User: What surface does this antibody Fv cover on its target, the HRDC domain of the Caenorhabditis elegans helicase WRN-1?

Target: PEKIDQLRSRLDDIRVGIANMHEVAPFQIVSNTVLDCFANLRPTSASNLEMIDGMSAQQKSRYGKRFVDCVVQFSKETGIA

Starting design: VH: QVQLQESGPGLVKPSETLSLTCTVSGFSVSDDDWHWVRQAPGKGLEWLGVILTNGNVLYNTPFTSRLTISVDTSKNQFSLKLSSVTAADTAVYYCARLDTGRSTHWGQGTLVTVSS VL: EIVLTQSPDFQSVTPKEKVTITCRASQSVRRFLHWYQQKPDQSPKLLIKHASTLVSGIPSRFSGSGSGTDFTLTINSLEAEDAATYYCQQDYSDTITFGQGTKLEIK

In silico complex, binder last:
């Protein structure tokens, strides 16, 4: 639970970084619901992105790797599967 | 170059559906996110929702059960339907492009009065 | 649901004076805070984006500052045409919100 909250915060920081780069709102990258799904389901590969509801094919192609990499790195740092 | 124009009935009876269309010129409706914002007479701005380029819609919480936003790419338009209206829904309705990375554009606004 | 509270609600100001309007967010919006000007019977007009970036074509007497929860719009040396209502707006959350507005009048 505490580590899921830490992961959720990291995913948000990634979204903010992408949003700043494109000068758009964070929800235009992915919604809060999508980030919640990433934190709870923790996909570790691009093929697992289909488990994430609310993400279009274009969003998966453009941003999916960035969020998956965050989950993978967090899992390595904390030991969570 | 981008121009937005609201159209629709200016008078709607209580309990009926308020329906507005925004015609987009100088830009493809499929290439950006499109917002609806309203302003009751003498009051502040209230965001209603946005339809995203991927087809997903985000709605302001009070409106999730009554509001539908959609796009018609063949007419280069996007639309708002608000069901079960009351006098509290009387407002100037704006369609808008709120892309802070490029530019913002607002329609001129259209007053919709809900009255019996 | 992020509430934006502006201060003051209303201010009557002498031309050429400095005007400061504040916006306080109920939770952090990082730098996703924008300022709009709206004159009577007109659509809102974006002045400042991302807390401090002046929009092209807006006079340099307008500036913005802040991050997180506390933001300020400043008009240095007020002009008569600046009489309007000013709104802050955040798009950090999935629900965009506006402040209640600050009306400026010229004395």
């Amino acid at each position: 639970p505490e580590k899921i909250d830490q992961l959720r915060s990291r995913l948000d920081d990634i979204r903010v970084g992408i949003a700043n780069m494109h000068e758009v709102a964070p929800f235009q990258i992915v919604s809060n619901t999508v980030l919640d799904c990433f934190a709870n389901l923790r996909p570790t590969s691009a093929s697992n992105l289909e488990m994430i509801d609310g993400m279009s094919a274009q969003q998966k192609s453009r941003y999916g790797k960035r969020f998956v990499d965050c989950v993978v790195q967090f899992s390595k740092e904390t030991g969570i599967a | 170059q981008v121009q937005l124009q609201e159209s629709g009935p200016g008078l709607v009876k209580p309990s009926e559906t308020l329906s507005l269309t925004c015609t987009v010129s100088g830009f493809s409706v499929s290439d950006d996110d499109w917002h609806w914002v309203r302003q009751a007479p003498g009051k502040g701005l209230e965001w209603l929702g946005v339809i995203l380029t991927n087809g997903n819609v985000l709605y302001n919480t009070p409106f999730t059960s009554r509001l539908t936003i959609s796009v018609d790419t063949s007419k280069n338009q996007f639309s708002l339907k608000l069901s079960s209206v009351t006098a509290a829904d009387t407002a100037v309705y704006y369609c808008a492009r709120l892309d802070t990375g490029r530019s913002t554009h607002w329609g001129q606004g259209t007053l919709v009065t809900v009255s019996s | 649901e992020i509430v934006l509270t502006q201060s003051p609600d209303f201010q009557s100001v002498t031309p050429k004076e400095k005007v400061t309007i504040t916006c306080r967010a109920s939770q952090s919006v990082r730098r996703f805070l924008h300022w709009y000007q709206q004159k009577p019977d007109q659509s809102p007009k974006l002045l400042i984006k991302h807390a401090s970036t002046l929009v092209s074509g807006i006079p340099s007497r307008f500036s913005g500052s802040g991050s997180g929860t506390d933001f300020t719009l400043t008009i240095n040396s007020l002009e008569a045409e600046d009489a309007a209502t000013y709104y802050c707006q955040q798009d950090y959350s999935d629900t965009i919100t506006f402040g209640q507005g600050t009306k400026l009048e010229i004395k």

Expert: It covers a mostly helical patch running from Asp12 to Asn32. Val16, Ala19, Ala25, Pro26 and Phe27 offer nonpolar surface, while Asp12, Asp13, Glu23, Gln28 and Asn32 offer polar partners. Binder residues are marked HC or LC for the heavy or light chain, numbered sequentially along each, and unmarked residues are the target's. All structures and outcomes here come from computational prediction, not measurement.

User: What happens in the first trial, LC D94E?

Expert: Predicted affinity is about unchanged, so the starting sequence remains the working design. In CDR-L3, LC Asp94 rests against target Asn32 and hydrogen-bonds to its backbone. The longer glutamate does the same and also reaches Phe27. Contacts elsewhere shift, and losses at Glu23 and Phe27 may offset the gains.

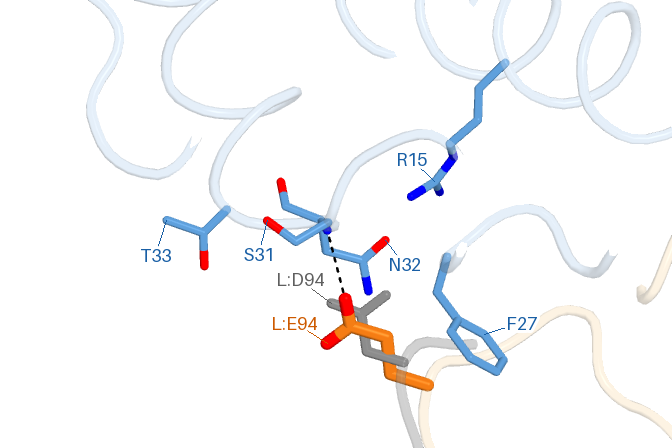
LC D94E near target Arg15, Phe27 and Asn32, with the old side chain gray, the new one orange and target residues blue. These views use one predicted model apiece and draw its polar contacts as dashes; the description keeps to bonds found in a majority of the models.

User: And LC Y92F, in the same loop?

Expert: Predicted affinity decreases, and tyrosine stays. Phenylalanine lies against target Val16 but lacks the hydroxyl to hydrogen-bond with Asp12. The salt bridges from LC Arg30 to Asp12 and LC Lys49 to Glu23 also disappear, and the new contacts apparently fail to compensate.

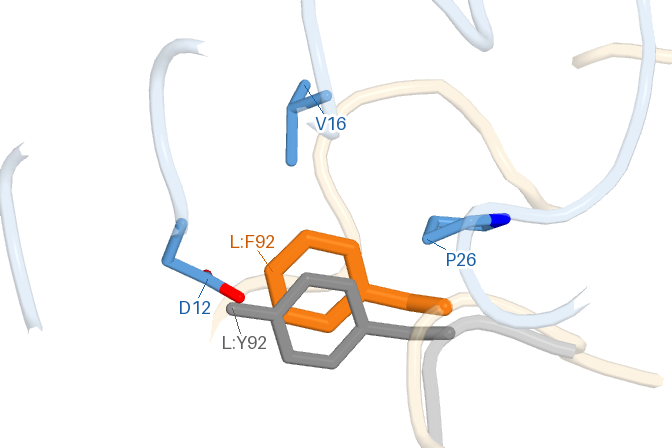
LC Y92F beside target Asp12, Val16 and Pro26.

User: What does LC F32V do?

Expert: It causes a large decrease in predicted affinity and is dropped. The ring of LC Phe32, in CDR-L1, spans target Val16, Ala19 and Pro26. With valine, the binder cannot be placed reliably. A small branched side chain probably leaves too much of this hydrophobic patch uncovered.

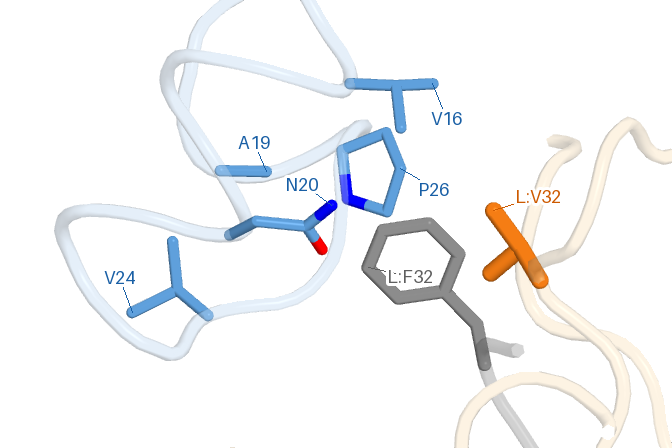
LC F32V with target Val16, Ala19, Asn20 and Pro26.

User: How about LC S93Y?

Expert: Predicted affinity decreases, so serine is retained. This CDR-L3 residue only grazes target Phe27, and tyrosine merely brushes Phe27 and Asn32. Meanwhile, Asp12 loses its bonds to LC Arg30 and LC Tyr92, suggesting that the added bulk disturbs its neighbours.

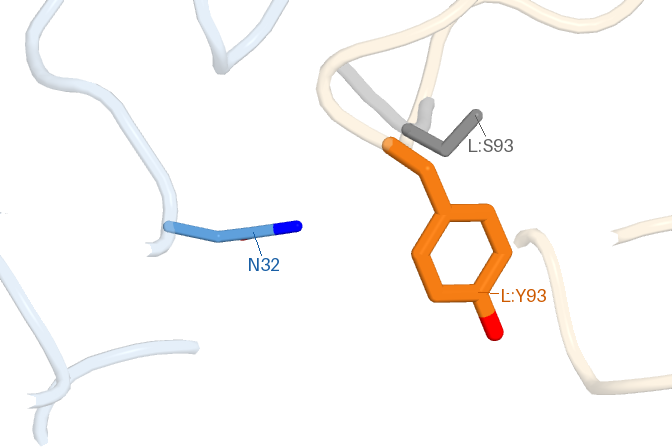
LC S93Y near target Asn32.

User: What comes of HC T104I, in CDR-H3?

Expert: Predicted affinity increases, and the substitution joins the working design. Neither threonine nor isoleucine touches the target consistently, so the contacts do not explain the gain. An effect on the loop's shape is one possibility.

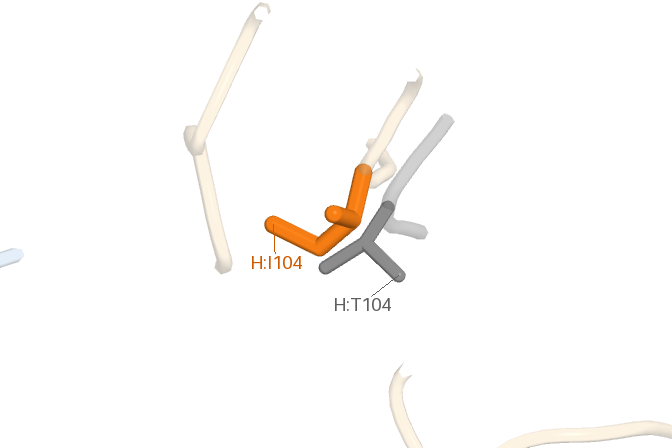
HC T104I, with no target residue close enough to draw.

User: And HC N56S?

Expert: There is little change in predicted affinity, and asparagine stays. Serine gives up a glancing contact between this CDR-H2 position and target Gly54, while HC Asn54 gains a hydrogen bond to that glycine's backbone. Target Gln28 switches partners from HC Asp33 to HC Asp99. These exchanges seem to balance.

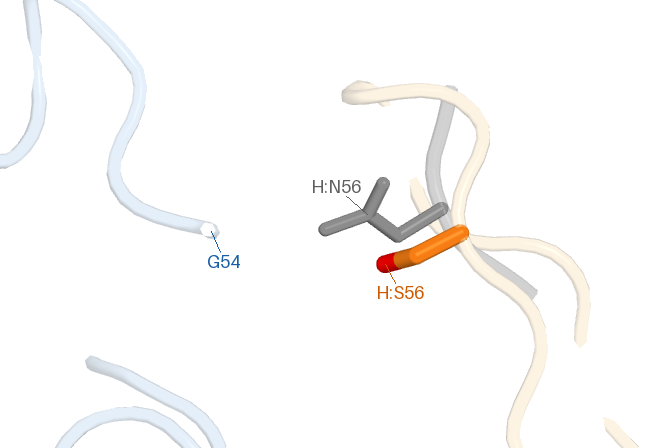
HC N56S near target Gly54.

User: What about LC D94Y?

Expert: Predicted affinity decreases sharply, so the working design keeps aspartate. In place of its hold on target Asn32, there is no dependable binding arrangement. Since glutamate is tolerated here, the likely problem is the ring's bulk, the lost negative charge, or both.

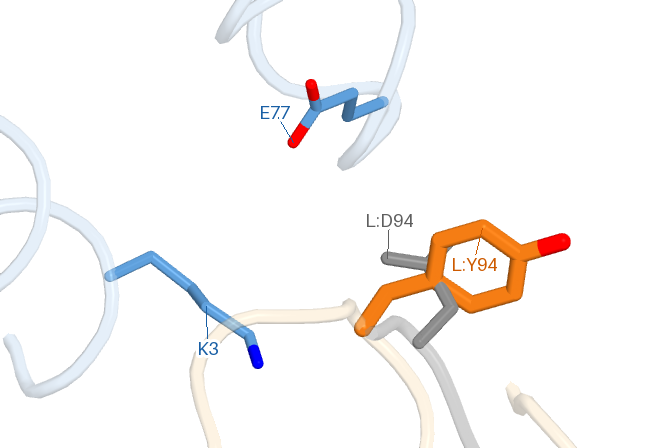
LC D94Y, with the old binder overlaid on the new pose and target Lys3 and Glu77 drawn.

User: How does LC R31Y fare?

Expert: A large decrease in predicted affinity rules it out. In CDR-L1, LC Arg31 hydrogen-bonds to target Asn20. Tyrosine also bonds to Asn20 and adds packing against it, so the contacts leave the result unexplained. Arginine's charge or flexibility may matter.

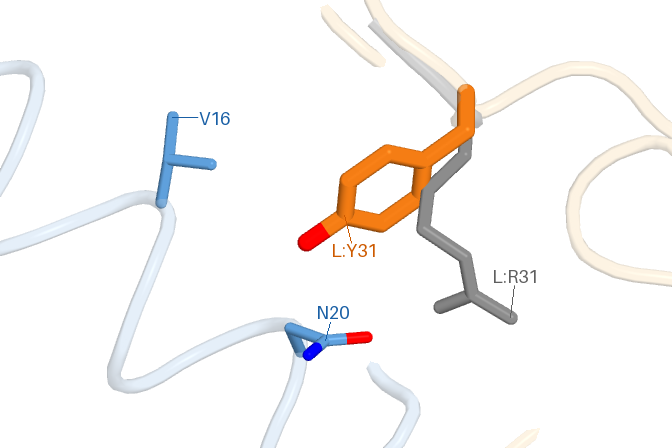
LC R31Y beside target Val16 and Asn20.

User: And LC I96E?

Expert: Predicted affinity decreases steeply, and isoleucine stays. LC Ile96, in CDR-L3, sits against the ring of target Phe27, whereas the glutamate variant has no trustworthy placement. Burying a carboxylate against that nonpolar surface is probably costly.

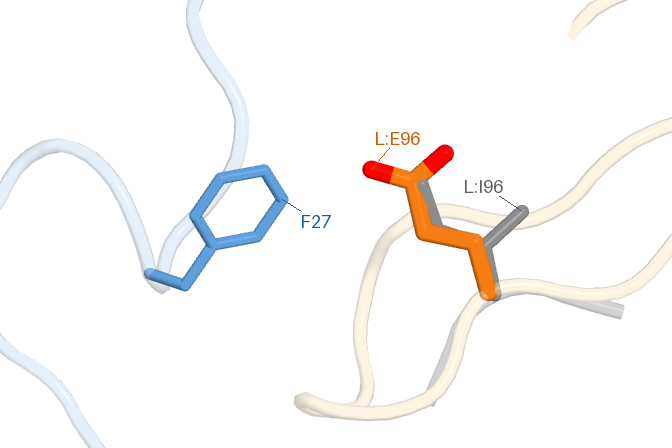
LC I96E with target Phe27.

User: What happens with LC R30G?

Expert: Predicted affinity holds about level, and the substitution is not adopted. Glycine removes this CDR-L1 position's salt bridges to target Asp12 and Asp13. Such bridges may be worth little when water competes for them, or new contacts may compensate, including a salt bridge from LC Asp94 to Arg15.

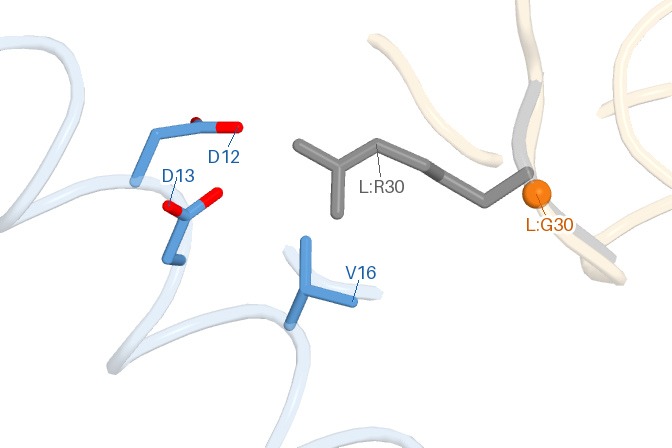
LC R30G near target Asp12, Asp13 and Val16.

User: What does LC D94E do now that HC Ile104 is present?

Expert: This time predicted affinity increases, and glutamate enters the working design. As before, it keeps the packing and backbone bond at target Asn32 and reaches Phe27, but now it also hydrogen-bonds to the Asn32 side chain. LC Phe32 extends its packing to Asn20 and Ala25, although salt bridges to Asp12 and Glu23 are lost. The fuller grip on Asn32 may explain the different outcome, though how HC Ile104 would promote it is unclear.

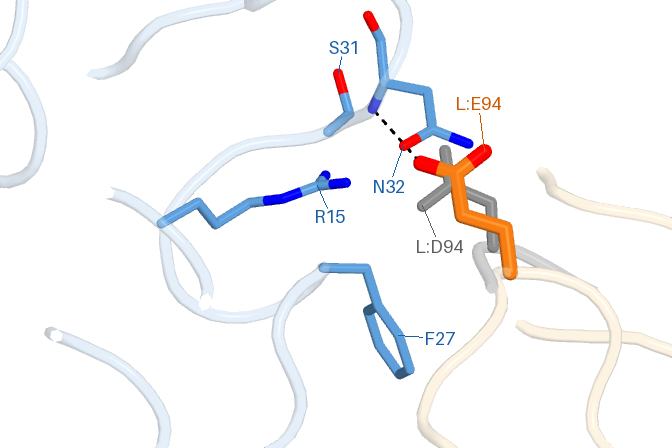
LC D94E with target Arg15, Phe27, Ser31 and Asn32.

User: And LC R30K?

Expert: It brings a slight increase in predicted affinity and is carried forward. In the working design, LC Arg30 leans on target Val16, which lysine only skims. That lighter contact does not account for the gain, but together with the glycine trial, the result suggests a tolerant position.

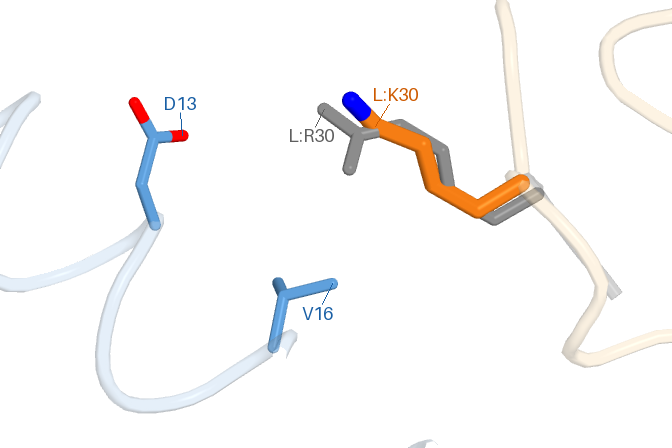
LC R30K near target Asp13 and Val16.

User: What is the effect of HC D99T?

Expert: Predicted affinity is essentially the same, so aspartate remains. Either residue hydrogen-bonds from CDR-H3 to target Gln28, suggesting that the bond needs no charge. Elsewhere, HC Asp33 and HC Leu58 regain contact with Gln28 and Phe27, while LC Thr53 and LC Glu94 lose bonds to the side chains of Glu23 and Asn32.

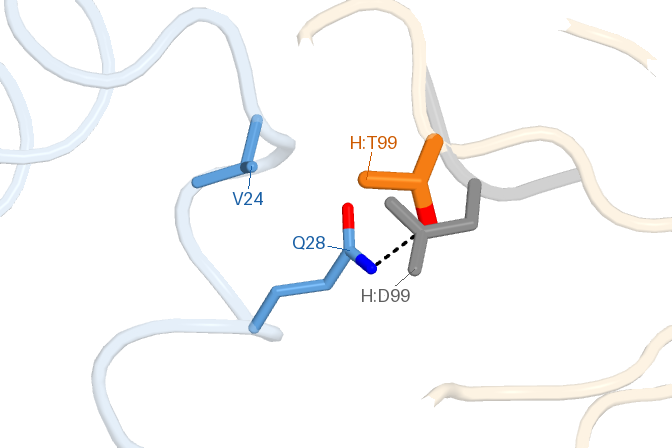
HC D99T beside target Val24 and Gln28.

User: How about LC H50R?

Expert: Predicted affinity decreases slightly, and histidine is kept. Both side chains lie against target Glu23 from CDR-L2, and arginine adds a hydrogen bond to Asn20. Among other shifts, however, LC Phe32 loses contact with Asn20 and LC Thr53 its bond to Glu23, which may outweigh the gains.

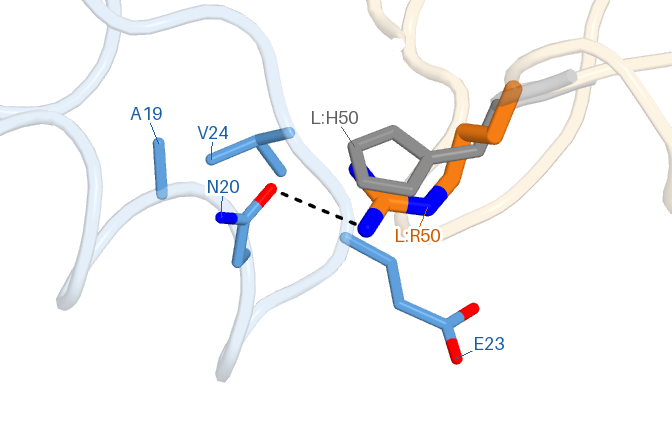
LC H50R with target Ala19, Asn20, Glu23 and Val24.

User: Which design is best overall?

Expert: The one combining HC T104I, LC D94E and LC R30K, with a large increase in predicted affinity over the start.

Final design: VH: QVQLQESGPGLVKPSETLSLTCTVSGFSVSDDDWHWVRQAPGKGLEWLGVILTNGNVLYNTPFTSRLTISVDTSKNQFSLKLSSVTAADTAVYYCARLDTGRSIHWGQGTLVTVSS VL: EIVLTQSPDFQSVTPKEKVTITCRASQSVKRFLHWYQQKPDQSPKLLIKHASTLVSGIPSRFSGSGSGTDFTLTINSLEAEDAATYYCQQDYSETITFGQGTKLEIK

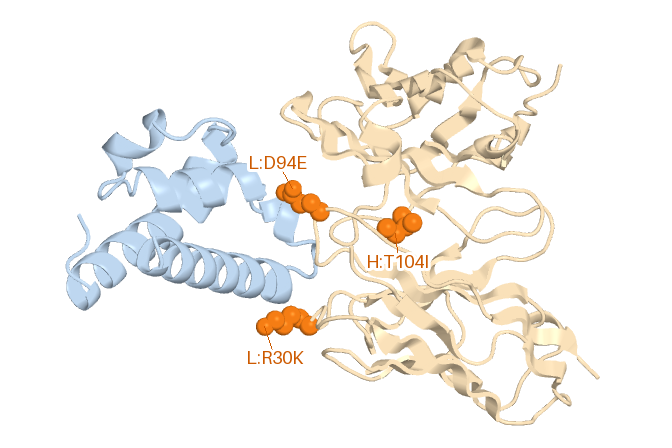
The final complex, with the target pale blue, the binder pale orange and the side chains that differ from the start as orange spheres.

User: What does this target want from a binder?

Expert: The predictions favor a nonpolar core, with an aromatic ring at LC position 32 over target Val16, Ala19 and Pro26, and aliphatic LC Ile96 and HC Leu52 against Phe27. Around it they favor polar partners, notably LC Glu94 for Asn32 and a hydrogen-bonding residue at HC position 99 for Gln28. They also prefer LC Tyr92, LC Arg31 and HC Ile104, although the final contacts do not show why. LC position 30 is permissive, with a slight preference for lysine.

They argue against shrinking LC Phe32, putting an acid against target Phe27, or placing tyrosine at LC positions 31, 93 or 94. An added contact alone does not ensure higher predicted affinity, and a neutral substitution can be worth revisiting once the working design changes.